User: The target is a bacterial NIPSNAP family protein, or possibly one domain of it, and the binder is a nanobody.

Target sequence: MVTCYLKYVIDPYKLNEFEEYGKMWIRLVNKLGGTHQGYFLPHEGANNIAYALFTFPSLAAYEEYRVKMALDAECQEAYKFAEETKCILSYERSFMRPIFE

Starting nanobody: QVQLVESGGGLVQAGGSLRLSCAASGRINNDYAIGWFRQAQGKEREFVATITLSRGSAYYTNSVKGRFTISRDDATNTVYLQMNSLKPEDTAIYYCAAFNIGLGGRAVPGRIKFYWGQGTQVTVSS

Predicted starting complex, target first:
């Protein structure tokens, strides 16, 4: 199992747009073979940092997901939404080994 | 930045075979997939097959599975589409495409950039 860990720097004036973006990707990751574990938006602390986590059986499964995503019209619409709103200022993607009980 | 040159199109009778080639050059790395799309007259361009440069994994649209095989040359950035058991409905302009499937965690999200060749005609006669 491998978890994709995303740290976003977002525009704090565009938290609503980022929330909509996150809702899109929760559905899209699950549609394309991942297990989305949620978006986590600012509550207390920094007002412009958010996280997302989703898990795949392997890095090979993640590669297949990336190919499917590049060919999927709904995924490209979600990316167009991010481009147009500019709600995301930067992000960093890491792959982590998950531990579950 | 990425240049793609297709070759190998032509006229063939139904049941026949053709092999398309796509020579890729420019700024291409293991984050890319290279593949084939086709456009029949009056229709939208559709995905046919792609192969990833990192793992060499192949992906096909359902209508060509078992008939078409995508492969790459280890020594070059050349991708081949072997098309067997061709049908008149396979008649189209075939475009090679390259697209980045690897995302570093350092870029903002955005639409996937596709690089396209100029296309090669495949015509399958009855």
């Amino acid at each position: 199992m491998v978890t994709c860990y995303l740290k976003y720097v977002i525009d704090p004036y565009k938290l609503n747009e980022f929330e909509e973006y996150g809702k899109m990707w929760i559905r899209l990751v699950n549609k394309l073979g991942g297990t989305h574990q949620g978006y986590f938006l600012p509550h207390e602390g920094a007002n412009n940092i958010a996280y997302a986590l989703f898990t795949f059986p392997s890095l090979a499964a993640y590669e297949e997901y990336r190919v499917k995503m590049a060919l999927d019209a709904e995924c490209q619409e979600a990316y167009k939404f991010a481009e147009e709103t500019k709600c995301i200022l930067s992000y960093e993607r890491s792959f982590m080994r998950p531990i579950f009980e | 930045q990425v240049q793609l040159v297709e070759s190998g199109g032509g006229l063939v009778q139904a049941g026949g075979s053709l092999r398309l080639s796509c020579a890729a050059s420019g700024r291409i790395n293991n984050d890319y997939a290279i593949g084939w799309f086709r456009q029949a007259q009056g229709k939208e361009r559709e995905f046919v097959a792609t192969i990833t440069l990192s793992r060499g994994s192949a992906y096909y649209t359902n209508s060509v599975k078992g008939r078409f095989t995508i492969s790459r040359d280890d020594a070059t950035n050349t991708v081949y589409l072997q098309m067997n058991s061709l049908k008149p409905e396979d008649t189209a302009i075939y475009y090679c495409a390259a697209f980045n499937i690897g995302l570093g965690g350092r870029a903002v999200p955005g639409r996937i950039k596709f690089y396209w060749g100029q296309g090669t005609q495949v015509t399958v006669s009855s």

What does the site look like?

Expert: It spans helices and neighboring strands. The nanobody's CDR2 sits around target Glu63, framework Phe37 and Phe47 cover target Leu71, and CDR3 runs across the helices to the strand holding target Tyr91 to Arg93. Numbering is sequential along each chain and follows no antibody scheme. All structures and binding outcomes here are computed predictions, not measurements.

User: What does A107G do in CDR3?

Expert: Expected binding is about the same. Binder Ala107 only grazes target Tyr91, whereas glycine forms a backbone hydrogen bond with it. Binder Arg55 meanwhile loses its salt bridge to target Glu63, which may offset the gain. The starting design stays.

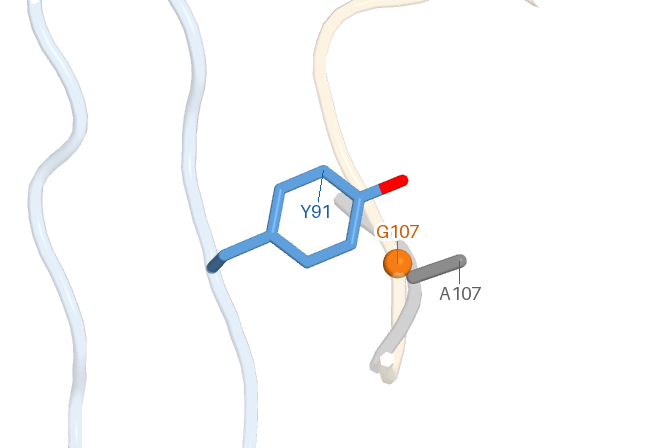
A107G beside target Tyr91, with the old side chain in gray, the new one in orange and target residues in blue. Each close-up shows one of several predicted models, with close polar atoms joined by dashes; only those that persist from model to model count as bonds in the text.

User: How about G104H, in the same loop?

Expert: This mutant is expected to be a far weaker binder and is dropped. Binder Gly104 lies lightly against target Tyr91 and Arg93. Histidine reaches quite different target residues, Leu6, Trp25, Phe54, Tyr65 and Met69, while binder Pro109 leaves target Tyr79 and Ile88. The ring seems to gain its contacts by displacing the loop.

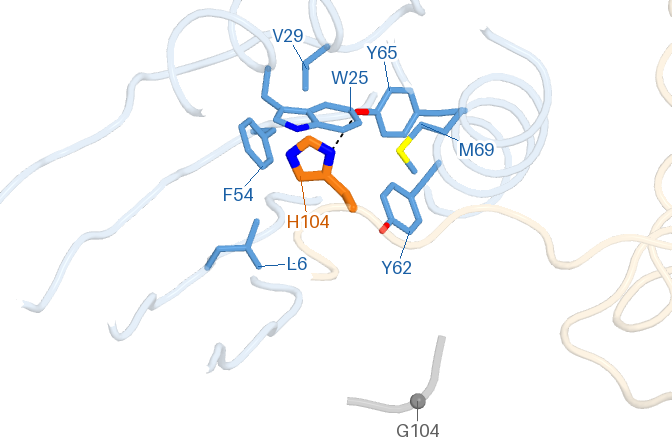
G104H among target Leu6, Trp25, Phe54, Tyr65 and Met69, with the old binder laid onto the new pose.

User: And F99N, near the start of CDR3?

Expert: A much weaker binder is expected, so phenylalanine stays. Its ring rests on target Ala70, which asparagine hardly reaches. Binder Ile101 and Arg111 also lose backbone hydrogen bonds to target Arg66 and Glu83. A small polar side chain probably covers this nonpolar spot poorly and gives the loop less support.

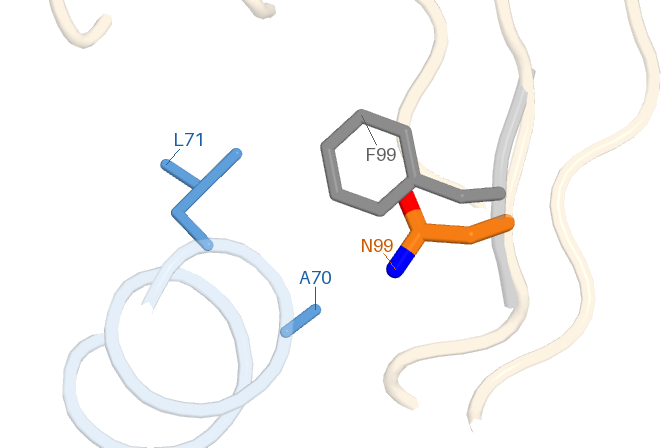
F99N near target Ala70 and Leu71.

User: What happens with I112T, later in CDR3?

Expert: It is expected to be a stronger binder and becomes the best design so far. Isoleucine touches target Met69, Ala70 and Gln76, with a backbone hydrogen bond to Gln76. Threonine gives up Met69 but keeps Ala70 and that bond, and adds a side-chain hydrogen bond to Gln76. Having both a methyl and a hydroxyl likely suits this partly polar spot.

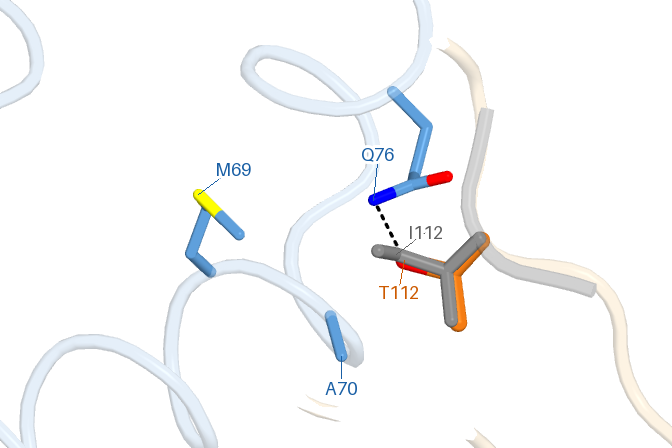
I112T with target Met69, Ala70 and Gln76.

User: What if R55Y/Y59W/G104L is added to that?

Expert: The prediction is a weaker binder, so none of these is kept. In CDR2, Tyr55 still touches target Glu63 but lacks arginine's salt bridge and its contact with target Ala60. Trp59 retains tyrosine's contacts with target Glu64 and Val67, reaches Glu63 and hydrogen-bonds to Glu64. In CDR3, Leu104 only brushes target Arg93, as glycine does. Losing the positive charge may matter, but the changes cannot be separated.

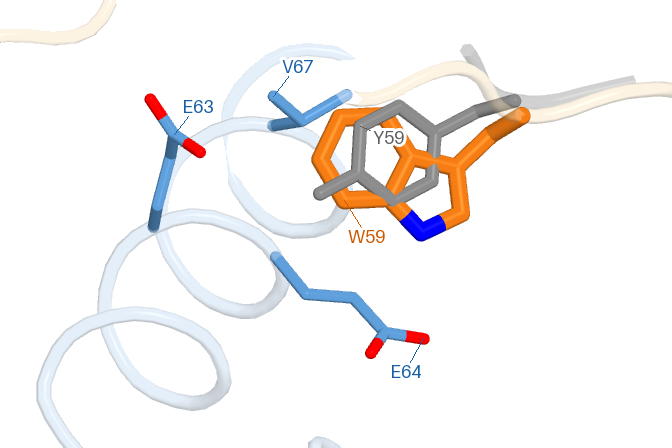
Y59W against target Glu63, Glu64 and Val67.

User: What about A107G with Thr112 in place?

Expert: Here it is expected to give a stronger binder, making I112T/A107G the best design so far. Glycine again turns a faint contact with target Tyr91 into a backbone hydrogen bond, and binder Arg55 again loses its salt bridge. This time binder Gly105 also pairs with the backbone of target Arg93. Glycine's flexibility may help the loop align with the strand, though the benefit depends on the surrounding sequence.

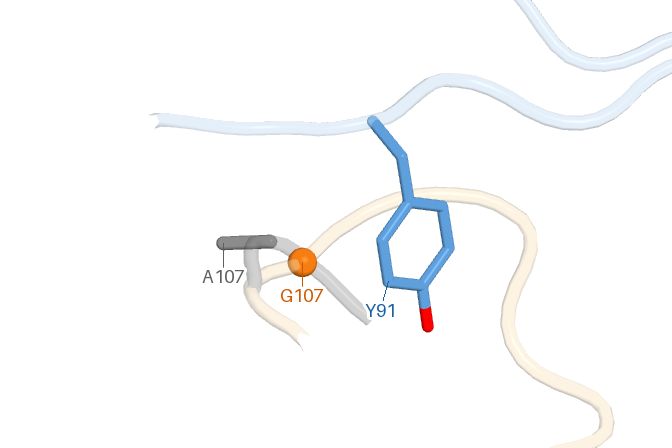
A107G next to target Tyr91.

User: How does R111I fare in CDR3?

Expert: It is expected to be a weaker binder, and arginine stays. Isoleucine keeps the contacts with target Tyr79, Lys80 and Glu83, including the backbone hydrogen bond to Glu83, but loses Gln76 and the Glu83 salt bridge. Arginine's reach and charge pairing apparently outweigh any repulsion from nearby Lys80.

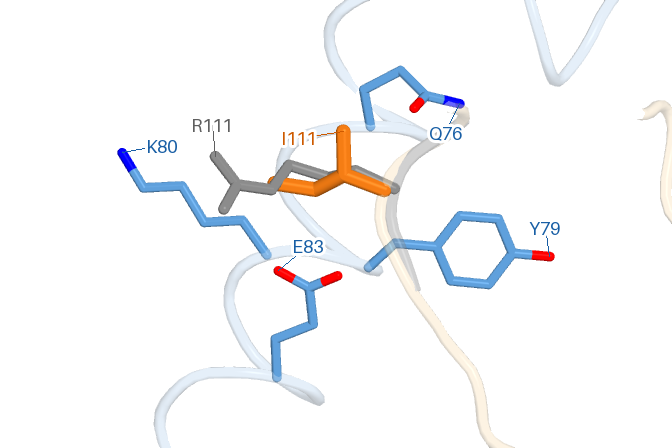
R111I with target Gln76, Tyr79, Lys80 and Glu83.

User: And L103S, also in CDR3?

Expert: Neither a stronger nor a weaker binder is expected. Leucine leans on target Arg66, while serine settles against target Tyr62 and Phe95. Binder Gly102 loses its hydrogen bond to target Arg93, and binder Phe114 leaves target Leu71. It looks like an even trade and is not adopted.

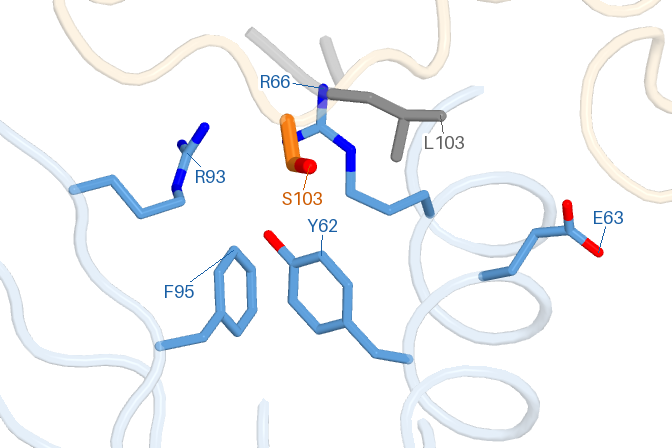
L103S among target Tyr62, Glu63, Arg66, Arg93 and Phe95.

User: What comes of S57K/F99Y/G105R?

Expert: Expected binding stays about level, so the best design so far stands. In CDR2, Lys57 loses serine's hydrogen bond to target Glu63, though binder Arg55 regains its salt bridge there. In CDR3, Tyr99 covers target Ala70 as phenylalanine does. Arg105 keeps glycine's backbone pairing with target Arg93 and adds a salt bridge to target Glu92. Gains and losses may cancel.

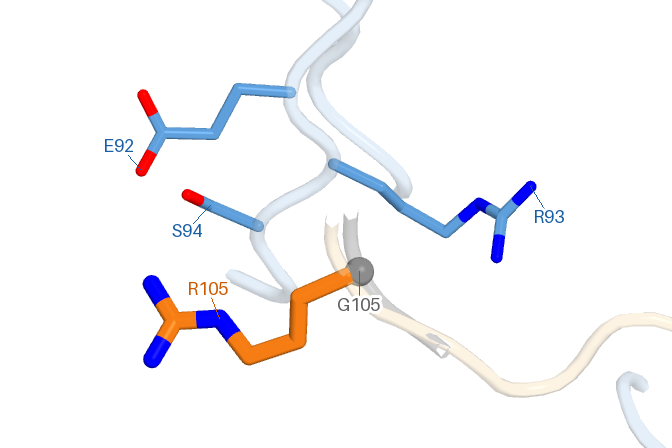
G105R beside target Glu92, Arg93 and Ser94.

User: And S57K by itself?

Expert: It too is expected to be a comparable binder and is not kept. Serine's hydrogen bond to target Glu63 goes, and lysine finds no lasting partner. The salt bridge from binder Arg55 returns, perhaps compensating, while binder Ile101 and Gly102 lose backbone hydrogen bonds. A positive charge near an acid does not guarantee a pairing.

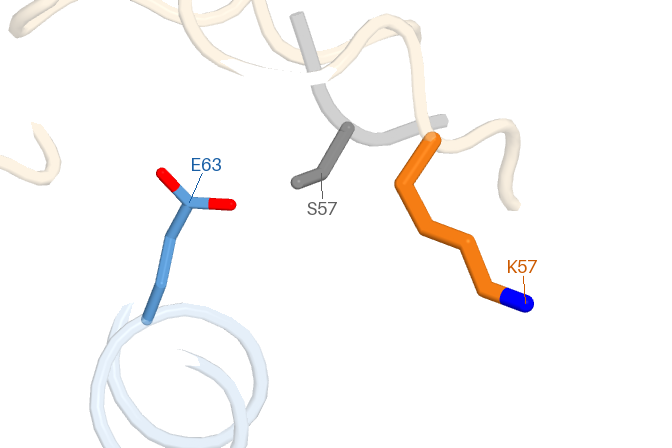
S57K near target Glu63.

User: What about L103S/G104K/G105R, side by side in CDR3?

Expert: This mutant is expected to be a stronger binder, and all three changes join the best design so far. Ser103 trades leucine's contact with target Arg66 for target Tyr62, Arg93 and Phe95. Lys104 and Arg105 keep the glycines' backbone hydrogen bonds to Arg93. Binder Gly102 loses its own bond there, and binder Arg55 recovers the salt bridge to target Glu63. Replacing glycines might steady the loop, and positive charge may suit the nearby acids. No single change can take the credit, and L103S alone makes little difference.

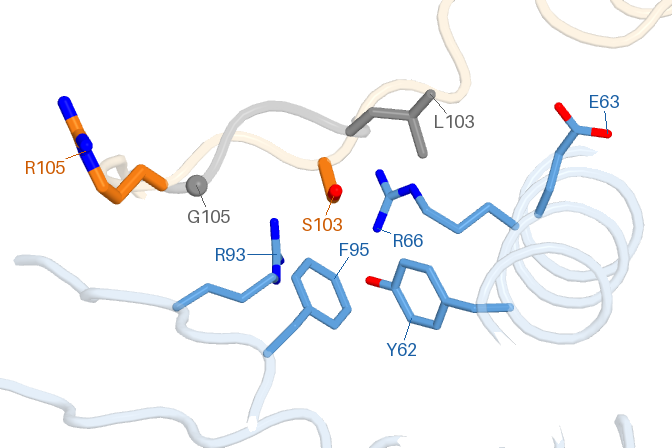
L103S/G105R with target Tyr62, Glu63, Arg66, Arg93 and Phe95.

User: How does T52Y/R55I/R111H compare with that?

Expert: A far weaker binder is expected, and it is set aside. Its placement on the target is too uncertain to describe new contacts. Beforehand, CDR2's Thr52 hydrogen-bonds to target Glu63, Arg55 forms a salt bridge with it, and CDR3's Arg111 forms one with target Glu83. Disturbing both acidic anchors at once is a plausible cause.

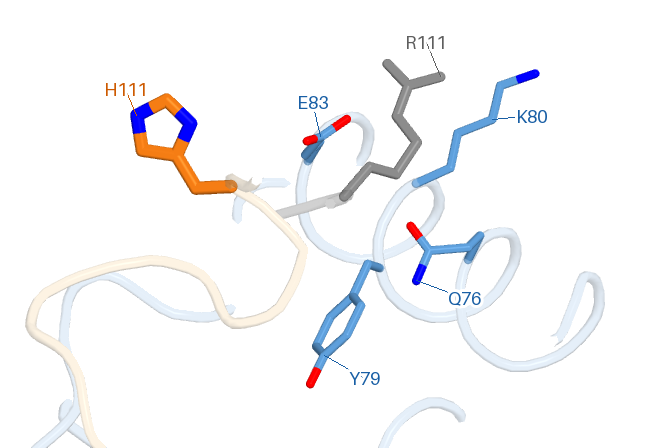
R111H laid onto the earlier design's pose, near target Gln76, Tyr79, Lys80 and Glu83.

User: What does S103Y do?

Expert: Expected binding hardly moves, so serine stays. Tyrosine keeps the contacts with target Tyr62, Arg93 and Phe95 and adds Arg66, but binder Thr52 and Ser57 lose their hydrogen bonds to target Glu63. This CDR3 position seems to have room for a ring without profiting from it.

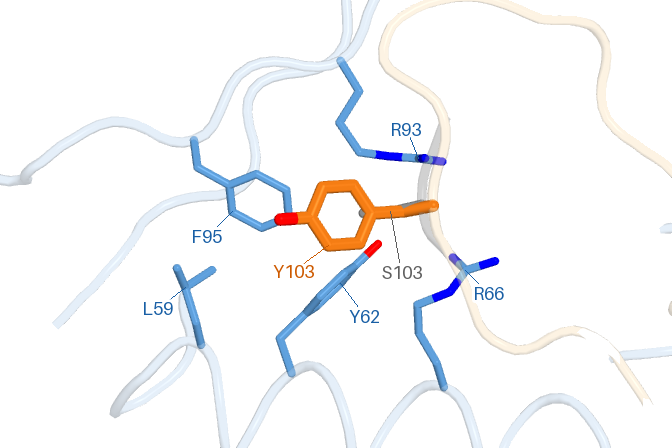
S103Y among target Leu59, Tyr62, Arg66, Arg93 and Phe95.

User: And S54R/V108F/P109F?

Expert: That combination is expected to be a weaker binder and is not carried forward. In CDR2, Arg54 loses serine's hydrogen bond to target Glu63, and the salt bridge from binder Arg55 also goes. In CDR3, Phe108 meets target Leu89, which valine only skims. Phe109 keeps proline's contacts with target Tyr79, Ile88 and Tyr91 but swaps Tyr21 for Tyr8. Either the poorer grip on Glu63 or the loss of proline's rigidity could be responsible.

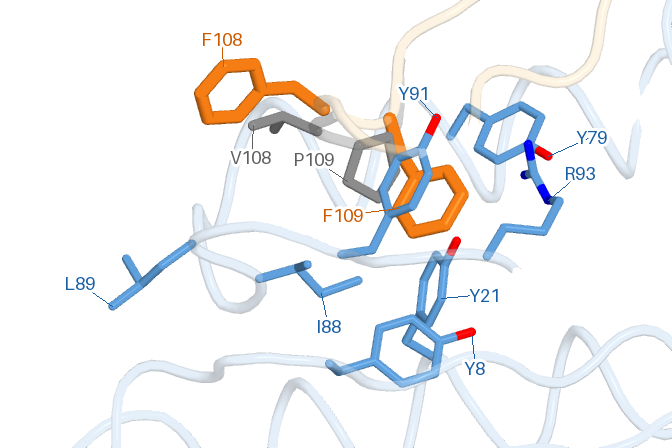
V108F/P109F with target Tyr8, Tyr21, Tyr79, Ile88, Leu89, Tyr91 and Arg93.

User: How does S57T/Y59P/G102Y turn out?

Expert: The expected result is a weaker binder, leaving the best design so far unchanged. In CDR2, Thr57 keeps the hydrogen bond to target Glu63 and touches Glu64, while Pro59 retains target Val67 but loses Glu64. In CDR3, Tyr102 exchanges glycine's backbone bond to target Arg66 for contact with Tyr62 and a hydrogen bond to Glu63. Binder Ser103 shifts its contacts, and binder Arg55 loses its salt bridge. Proline may strain CDR2, or tyrosine may crowd Glu63.

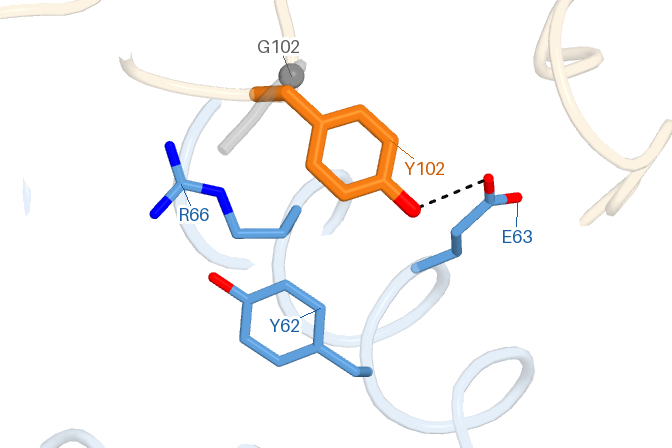
G102Y with target Tyr62, Glu63 and Arg66.

User: What about G102Q/R106N/G107L, all in CDR3?

Expert: It is expected to be a much weaker binder and is not kept. Gln102 lacks glycine's backbone bond to target Arg66, Asn106 loses arginine's salt bridge to target Glu92, and Leu107 no longer pairs with target Tyr91. Each makes only glancing contact. Binder Ser103 and Lys104 also lose their hold on target Arg93, suggesting that the loop peels away from the strand.

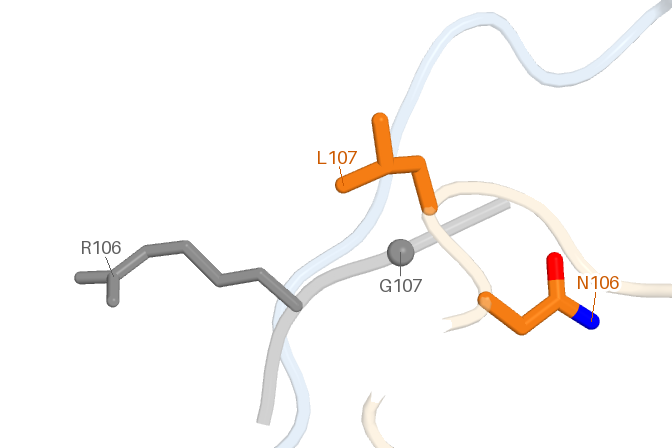
R106N/G107L with the old binder laid onto the new pose and no target residue close enough to draw.

User: Which design is best overall?

Expert: The one carrying L103S/G104K/G105R/G107 in CDR3 together with Thr112, written in full as L103S/G104K/G105R/A107G/I112T. It is expected to be a far stronger binder than the start, and its interface is modeled with confidence.

Final nanobody: QVQLVESGGGLVQAGGSLRLSCAASGRINNDYAIGWFRQAQGKEREFVATITLSRGSAYYTNSVKGRFTISRDDATNTVYLQMNSLKPEDTAIYYCAAFNIGSKRRGVPGRTKFYWGQGTQVTVSS

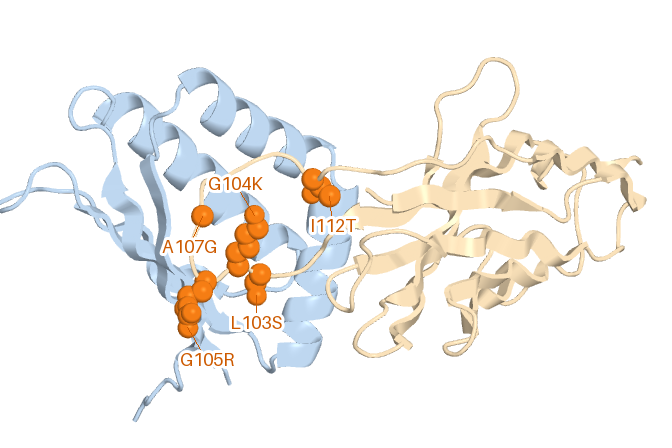
The whole final complex, with the target pale blue, the binder pale orange and side chains that differ from the start as orange spheres.

User: So what does this target want from a binder?

Expert: The predictions favor a CDR3 whose backbone pairs with the strand at target Tyr91 and Arg93, with glycine at binder position 107. Binder Ser103, Lys104 and Arg105 help as a group, although position 103 tolerates several sizes.

They also favor charged and polar partners for the target's acids: binder Arg111 for Glu83, Arg106 for Glu92, and Arg55 with small hydroxyl side chains at 52, 54 and 57 for Glu63. Of these arginines, only Arg111 is changed alone, and individual bonds to Glu63 can be lost without a predicted penalty. Binder Thr112 suits target Gln76, and an aromatic ring at binder 99 suits target Ala70. The final model also keeps binder Pro109 among the target's tyrosines, Tyr59 on target Val67 and the framework phenylalanines on target Leu71.

The changes to avoid are histidine at 104, asparagine at 99 and isoleucine at 111. Larger residues at 102, 107 and 109 also look unfavorable, though that evidence comes from combined changes. Extra contacts are a poor bargain in these models when they pull the loop out of place.